Interviewer: The target is an ArsR family transcriptional regulator from Duganella, possibly just one domain of it.

Its sequence is: MKTLTTITTCDEDQFIQYSRRVARLIDQGSELPEESHIMFGDPADLLKLLRADNRALFSAIKDHPGSVSDIAEHLQRQPNAVQRDINELERFGIVAIEKRLIPDHGYVEEVHLTAKRFKLEADLI

The starting binder is a nanobody, numbered sequentially along its chain: QVQLQESGGGLVQAGGSLRLSCAASGNISSISIMGWYRQAPGKEREFVAAIRPDGRTTYADSVKGRFTISRDNAKNTVYLQMNSLKPEDTAVYYCASINYGYWGQGTQVTVSS

Co-folded model of the target and the binder:
Amino acid sequence: MKTLTTITTCDEDQFIQYSRRVARLIDQGSELPEESHIMFGDPADLLKLLRADNRALFSAIKDHPGSVSDIAEHLQRQPNAVQRDINELERFGIVAIEKRLIPDHGYVEEVHLTAKRFKLEADLI
Amino acid sequence: QVQLQESGGGLVQAGGSLRLSCAASGNISSISIMGWYRQAPGKEREFVAAIRPDGRTTYADSVKGRFTISRDNAKNTVYLQMNSLKPEDTAVYYCASINYGYWGQGTQVTVSS
């Protein structure tokens, strides 16, 4: 789990430039940052993170990592709706769903955040 | 500590195909930007392909249409399918978690004419 993940947008050319910059840092022997980046290609996906339902969901996962049903109960929301929102956050790389083996119960899924803090950044111009 | 381990490299004739695999520890494959880089002797490491957590892929112009990156999150494994290989593709290929800064040790790919 990272200390900070910065969420931003970038087009394909910006992504390639970022990827080349990472390679240059490695070849120069530079220390890599402890922070990570998530880069959306579509600004509309970034805006989905700012919905009020997602804010409550982030807080619930942060404070009570656990199963989808536990999170849904805490939020007093339908489990199917919470599952859909969690799957979208996983697709963006913001949450991870980890399978844990529980003796005598088999595998259960646990939802947790991928970083301690998330910062959204965007250039409007 | 995150571990990335490449496999599938080798010697192949021009026009041939290889499939590289990158086994990742933990869940890093599903939550990070996974990618492939390559480095030929005496040259800088260059970007080849990446796959973002949302499944969006990006390719260097030199490999577009010939290489395909994919990911199997259930196996924590990333693949690079390399078709229509050329001698210019000869390099050590590295798997990376680009945004987390983890790198594999590399696998040699040699394309003979």

Where does it sit?

Designer: Across the target helix bearing Phe15, Tyr18 and Val22, the strand from Glu35 to Phe40, and a patch around Phe92. All structures and binding effects here are computed, with none measured. Each step edits the binder, starting from the parent, the best design so far.

Interviewer: What happens with Asp54 to Lys and Asn99 to Lys?

Designer: Binding probably deteriorates sharply. In CDR2, Asp54 lies near the like-charged target Asp45, so lysine looks sensible there. But CDR3's Asn99 hydrogen-bonds to the backbone of target His37, and lysine may not reproduce that. The variant has no reliable pose.

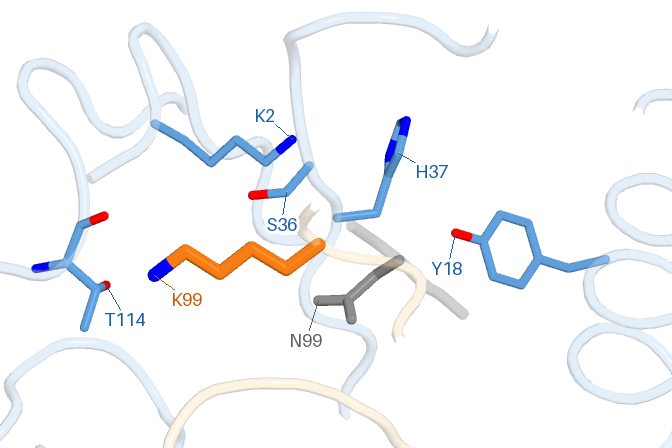
Asn99 to Lys, overlaid on the parent's pose near target Ser36 and His37, with the old side chain gray, the new orange and target residues blue. These views use one predicted model apiece and draw its polar contacts as dashes; a bond that most other predictions lack is treated as absent in the text.

Interviewer: Would Tyr59 to Arg make any difference?

Designer: Essentially none is predicted. Either side chain at this CDR2 position only grazes target Ile16.

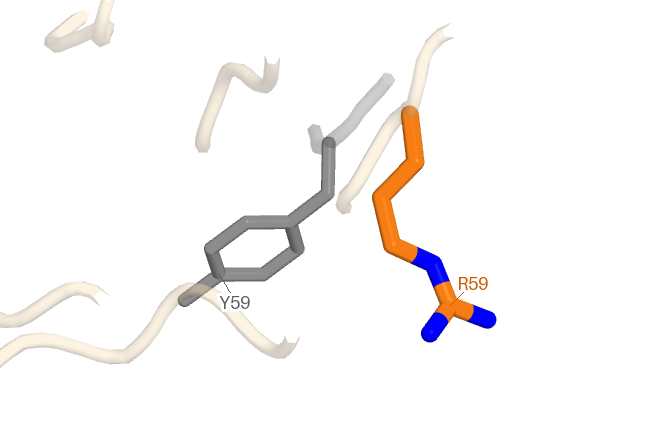
Tyr59 to Arg, with no target residue close enough to draw.

Interviewer: Are Arg52 to Tyr, Pro53 to Trp and Asn99 to Ile an improvement?

Designer: No, a large predicted setback, with no dependable pose. In CDR2, Arg52 rests on target Phe15 and hydrogen-bonds to the Met39 backbone, while Pro53 meets target Phe92. Two bulky rings might crowd that space, and Asn99's amide goes too.

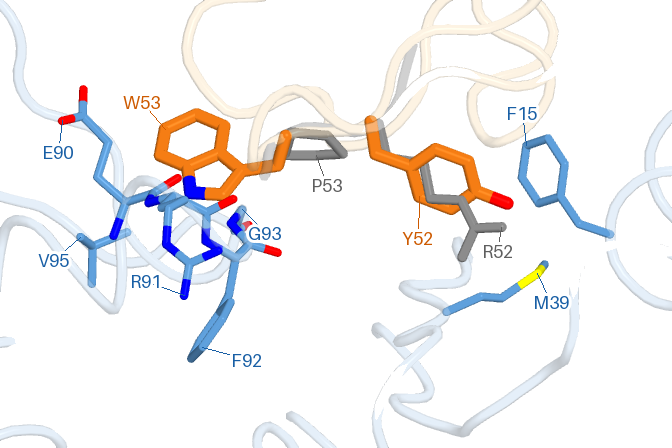
Arg52 to Tyr and Pro53 to Trp, overlaid on the parent's pose near target Phe15, Met39 and Phe92.

Interviewer: How would you describe the impact of Ile31 to Thr with Arg52 to Ile?

Designer: Negative, most likely. CDR1's Ile31 only brushes the target around Val95, while isoleucine at 52 cannot make arginine's hydrogen bond. Without a trustworthy pose, the contacts don't say which edit matters.

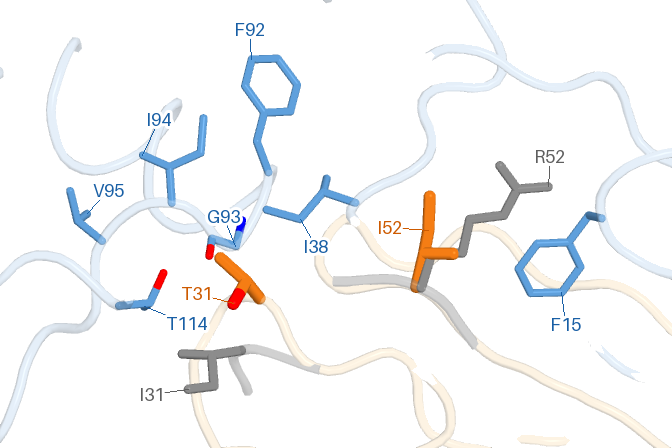
Ile31 to Thr and Arg52 to Ile, overlaid on the parent's pose near target Phe15 and Val95.

Interviewer: What happens with Arg56 to Thr, Thr58 to Ile and Gly101 to Tyr?

Designer: Binding probably improves, and this becomes the parent. In CDR3, glycine hardly reaches target Leu32, whereas Tyr101 covers Val22, Leu32 and Pro33 and hydrogen-bonds to Tyr18. In CDR2, Ile58 keeps threonine's contacts with target Glu12, Phe15 and Ile16, offering a greasier surface, while position 56 lets go of target Gly41. Binder Lys64 also gains a salt bridge to target Glu12. The three edits share the credit.

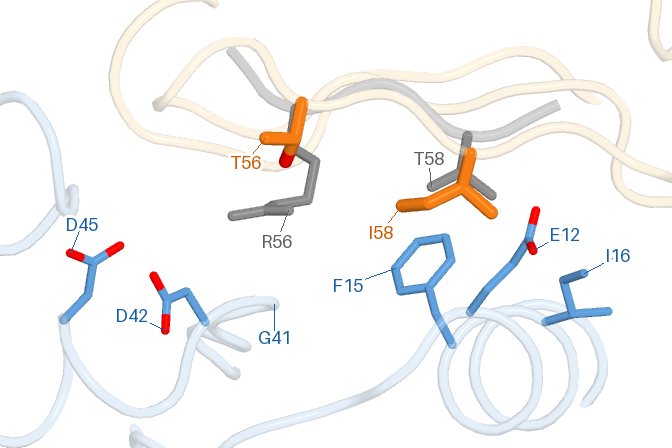
Thr58 to Ile and Arg56 to Thr, beside target Glu12, Phe15, Ile16 and Gly41.

Interviewer: Would Tyr100 to Asp change binding?

Designer: Not appreciably, by prediction, so the parent stays. This CDR3 residue loses target Lys2 but keeps Ser36, and its binder neighbours gain backbone hydrogen bonds, perhaps compensating.

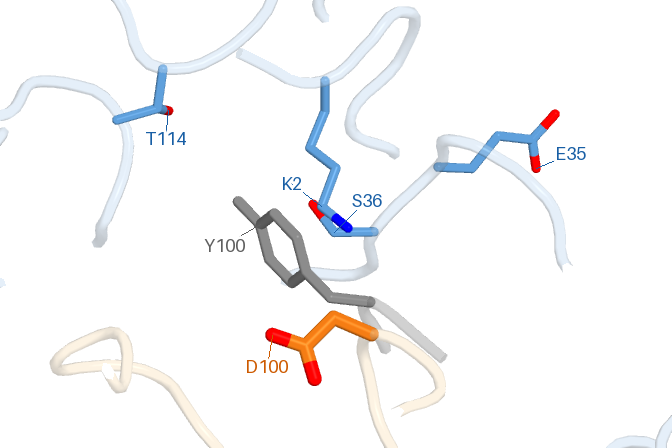
Tyr100 to Asp, near target Lys2 and Ser36.

Interviewer: Is Asn99 to Ile, alone, an improvement?

Designer: No, it's predicted to be far worse, with no settled pose. Isoleucine is similar in size but has no amide to offer the backbone of target His37. That hydrogen bond may anchor CDR3 to the strand.

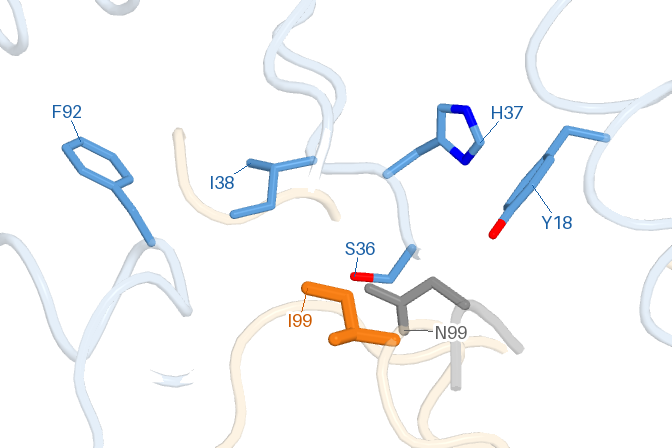
Asn99 to Ile, beside target Ser36, His37 and Ile38.

Interviewer: What is the impact of Asn99 to Gln with Tyr101 to Val?

Designer: Strongly negative, most likely, and the pose becomes uncertain. Glutamine keeps the amide but may overshoot target His37. Valine has neither the reach of Tyr101 nor its hydroxyl for target Tyr18.

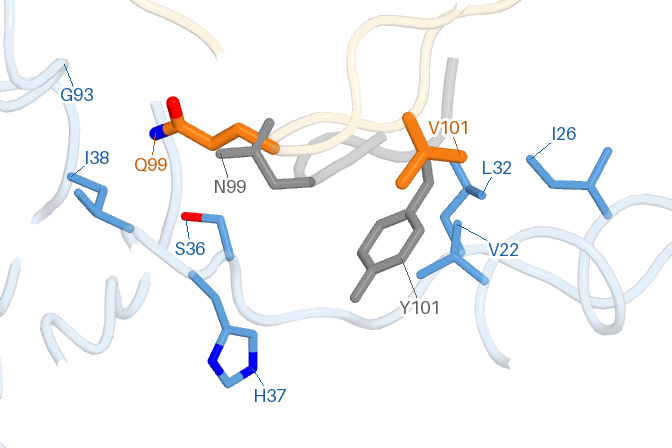
Tyr101 to Val and Asn99 to Gln, near target Val22, Leu32 and His37.

Interviewer: What happens with Ile33 to Arg, Asn99 to Phe and Tyr101 to Leu?

Designer: Binding probably falls steeply, and no clear pose emerges. CDR1's Ile33 lies against target Phe15, plausibly a poor place for a charge, and neither new CDR3 side chain can hydrogen-bond.

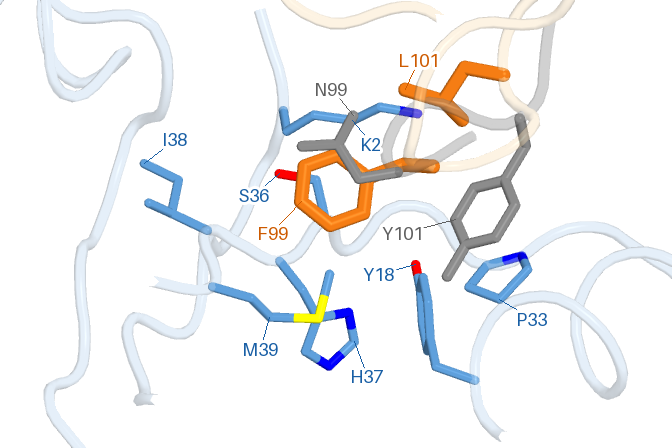
Tyr101 to Leu and Asn99 to Phe, overlaid on the parent's pose near target Tyr18 and His37.

Interviewer: Would Ile58 to Glu, Tyr59 to Asn and Ile98 to Trp bind differently?

Designer: Yes, much more weakly in the prediction, without a reliable pose. Position 59 is peripheral, but glutamate would face target Glu12 and hydrophobic Phe15 and Ile16. CDR3's Ile98 nestles against target Phe15, Tyr18 and Val22, where tryptophan may not fit.

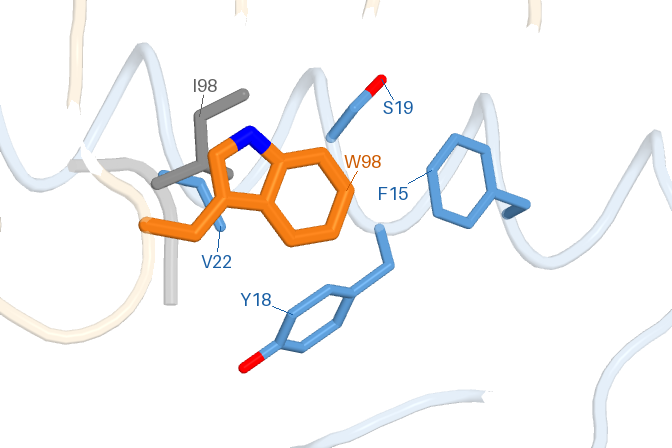
Ile98 to Trp, against target Phe15, Tyr18 and Val22.

Interviewer: Is Tyr101 to Leu, by itself, an improvement?

Designer: No, a large predicted decline. Leucine still touches target Val22, Leu32 and Pro33, but the hydrogen bond to Tyr18 is gone. Hydrophobic contact alone apparently cannot replace tyrosine's ring and hydroxyl.

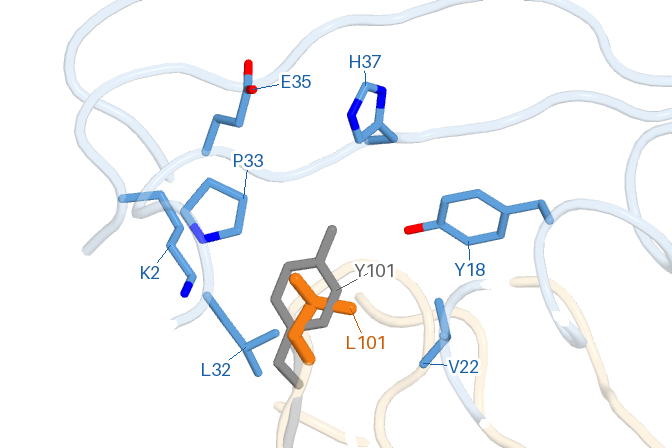
Tyr101 to Leu, among target Tyr18, Val22, Leu32 and Pro33.

Interviewer: How would you rate Arg52 to Lys with Tyr101 to Asp?

Designer: Very negative, most likely, with the pose unresolved. In this parent Arg52 hydrogen-bonds to the backbones of target Cys10 and Met39, which lysine may struggle to bridge. Aspartate brings a charge to the hydrophobic patch around target Val22.

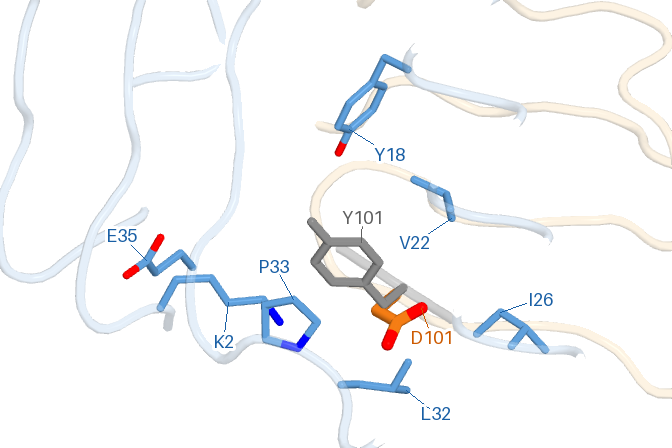
Tyr101 to Asp, overlaid on the parent's pose near target Tyr18, Val22 and Leu32.

Interviewer: What happens with Asp54 to Asn, Ile98 to Phe and Tyr101 to Trp?

Designer: Binding probably deteriorates badly, leaving no credible pose. Asparagine removes the like charge near target Asp45, but two enlarged CDR3 side chains must share the surface around target Tyr18 and Val22, possibly crowding it.

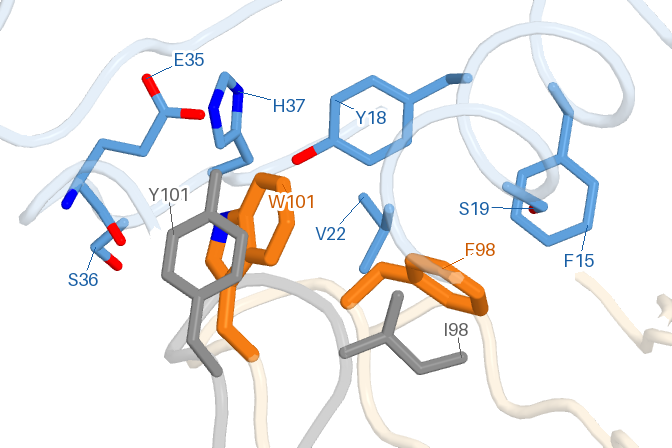
Tyr101 to Trp and Ile98 to Phe, near target Phe15, Tyr18 and Val22.

Interviewer: Would Tyr101 to Arg bind differently?

Designer: Yes, far more weakly, as modelled, and with no firm pose. Arginine can donate hydrogen bonds, but a flexible, charged chain presumably suits target Val22, Leu32 and Pro33 poorly.

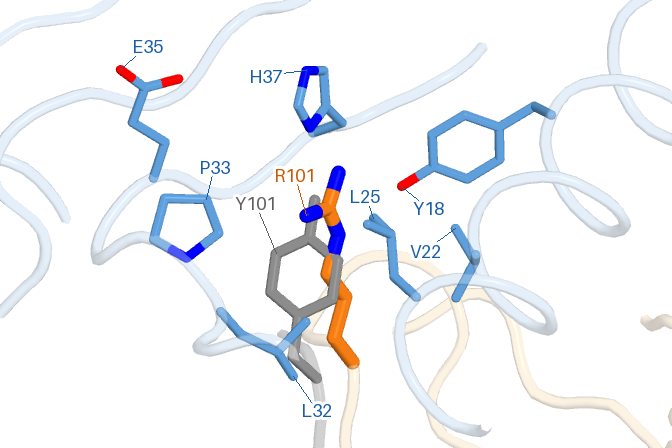
Tyr101 to Arg, near target Tyr18, Val22, Leu32 and Pro33.

Interviewer: Is Ser30 to Tyr with Tyr59 to Arg an improvement?

Designer: Yes, a predicted improvement, and both carry forward. In CDR1, Ser30 only skims target Glu90, while tyrosine leans on it and hydrogen-bonds to the Ile97 backbone. Arg59 makes no lasting contact and was neutral alone on the earlier parent, so Tyr30 is the likelier source.

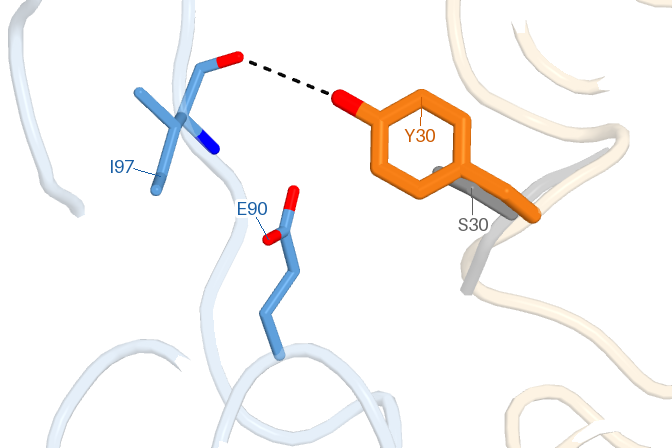
Ser30 to Tyr, beside target Glu90 and Ile97.

Interviewer: And the impact of Arg52 to Leu?

Designer: Strongly positive, most likely, making this the parent. The hydrogen bond to the target Met39 backbone gives way to packing between target Phe15 and Phe40, rings that should welcome leucine. Isoleucine fared worse here, though it branches differently and came with another edit on another parent. CDR1 also rearranges: Tyr30 loses its contacts, binder Ile28 takes over target Glu90, and binder Ser29 hydrogen-bonds to the target Val95 backbone.

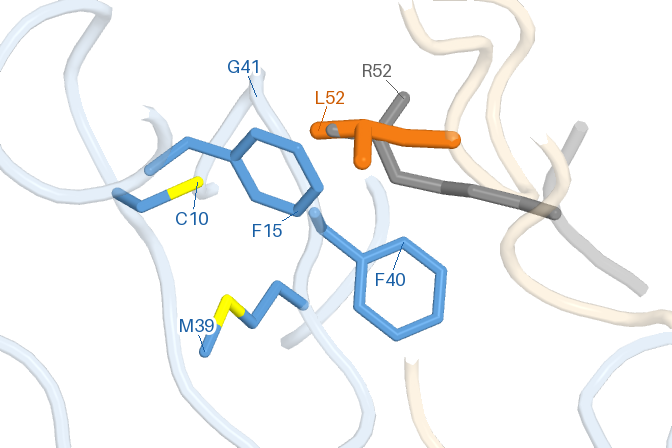
Arg52 to Leu, near target Phe15, Met39 and Phe40.

Interviewer: What happens with Arg59 to Ala, Tyr100 to Trp and Tyr101 to Ala?

Designer: Binding probably deteriorates. Position 59 stays marginal. Trp100 keeps target Lys2 and adds Thr114, but lacks the hydrogen bond Tyr100 now makes to the Gly93 backbone. Ala101 touches target Ile26 and Leu32, giving up Val22, Pro33 and tyrosine's current hydrogen bond, to the Glu35 backbone. These losses plausibly add up.

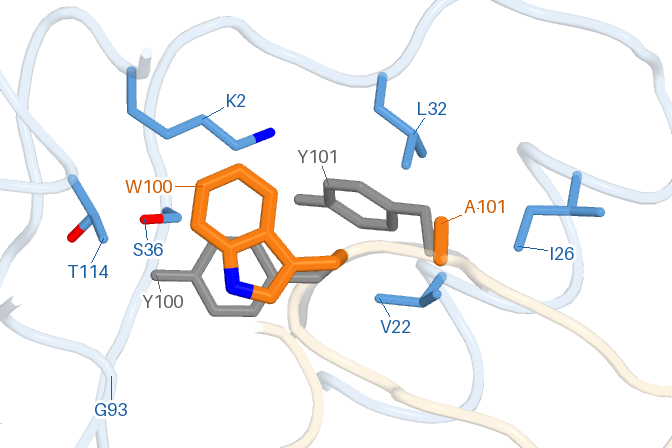
Tyr101 to Ala and Tyr100 to Trp, near target Lys2, Ile26, Leu32 and Thr114.

Interviewer: Would Ile33 to Phe, Pro53 to Asp and Ile58 to Thr bind differently?

Designer: Yes, much more weakly by prediction, with no convincing pose. Ile33 fits against target Phe15, Ile38 and Met39, where a ring may be too large. Aspartate puts a charge beside target Phe92, and threonine offers target Phe15 and Ile16 less hydrophobic surface.

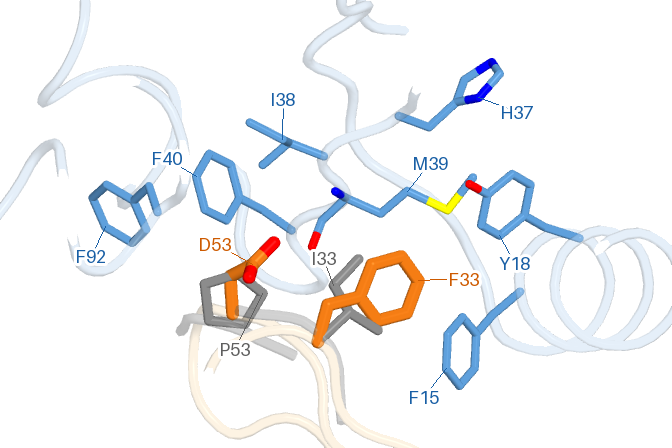
Ile33 to Phe and Pro53 to Asp, near target Phe15, Ile38, Met39 and Phe92.

Interviewer: Which design is best overall?

Designer: The one combining Tyr30, Leu52, Thr56, Ile58, Arg59 and Tyr101. Its modelled interface is confident, and it is predicted to bind far better than the start.

Its sequence is: QVQLQESGGGLVQAGGSLRLSCAASGNISYISIMGWYRQAPGKEREFVAAILPDGTTIRADSVKGRFTISRDNAKNTVYLQMNSLKPEDTAVYYCASINYYYWGQGTQVTVSS

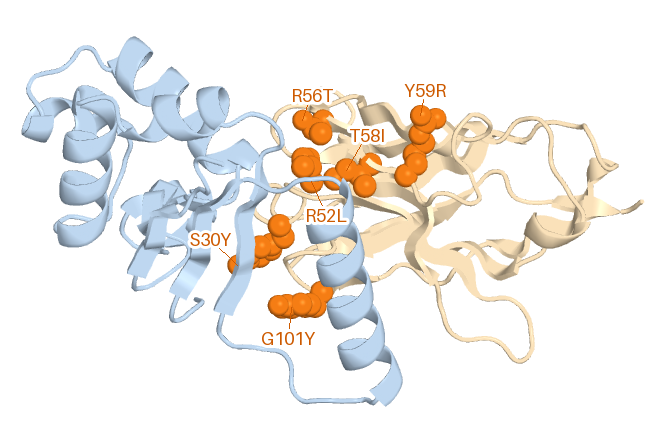
The final complex, target pale blue and binder pale orange, with side chains that differ from the start as orange spheres.

Interviewer: So what does this target want from a binder?

Designer: The predictions favor aliphatic side chains around target Phe15, namely binder Ile33, Leu52, Ile58 and Ile98, with Pro53 against target Phe92. They favor Asn99 for the target His37 backbone, and Tyr101 to combine a hydrogen bond with packing on target Val22, Leu32 and Pro33. Framework Arg45 and Lys64 add salt bridges to target Asp27 and Glu12. Binder positions 59 and 100 look more forgiving. The predictions argue against replacing Asn99 or Tyr101 and, less firmly because those edits came in groups, against charges or large rings in the hydrophobic centre.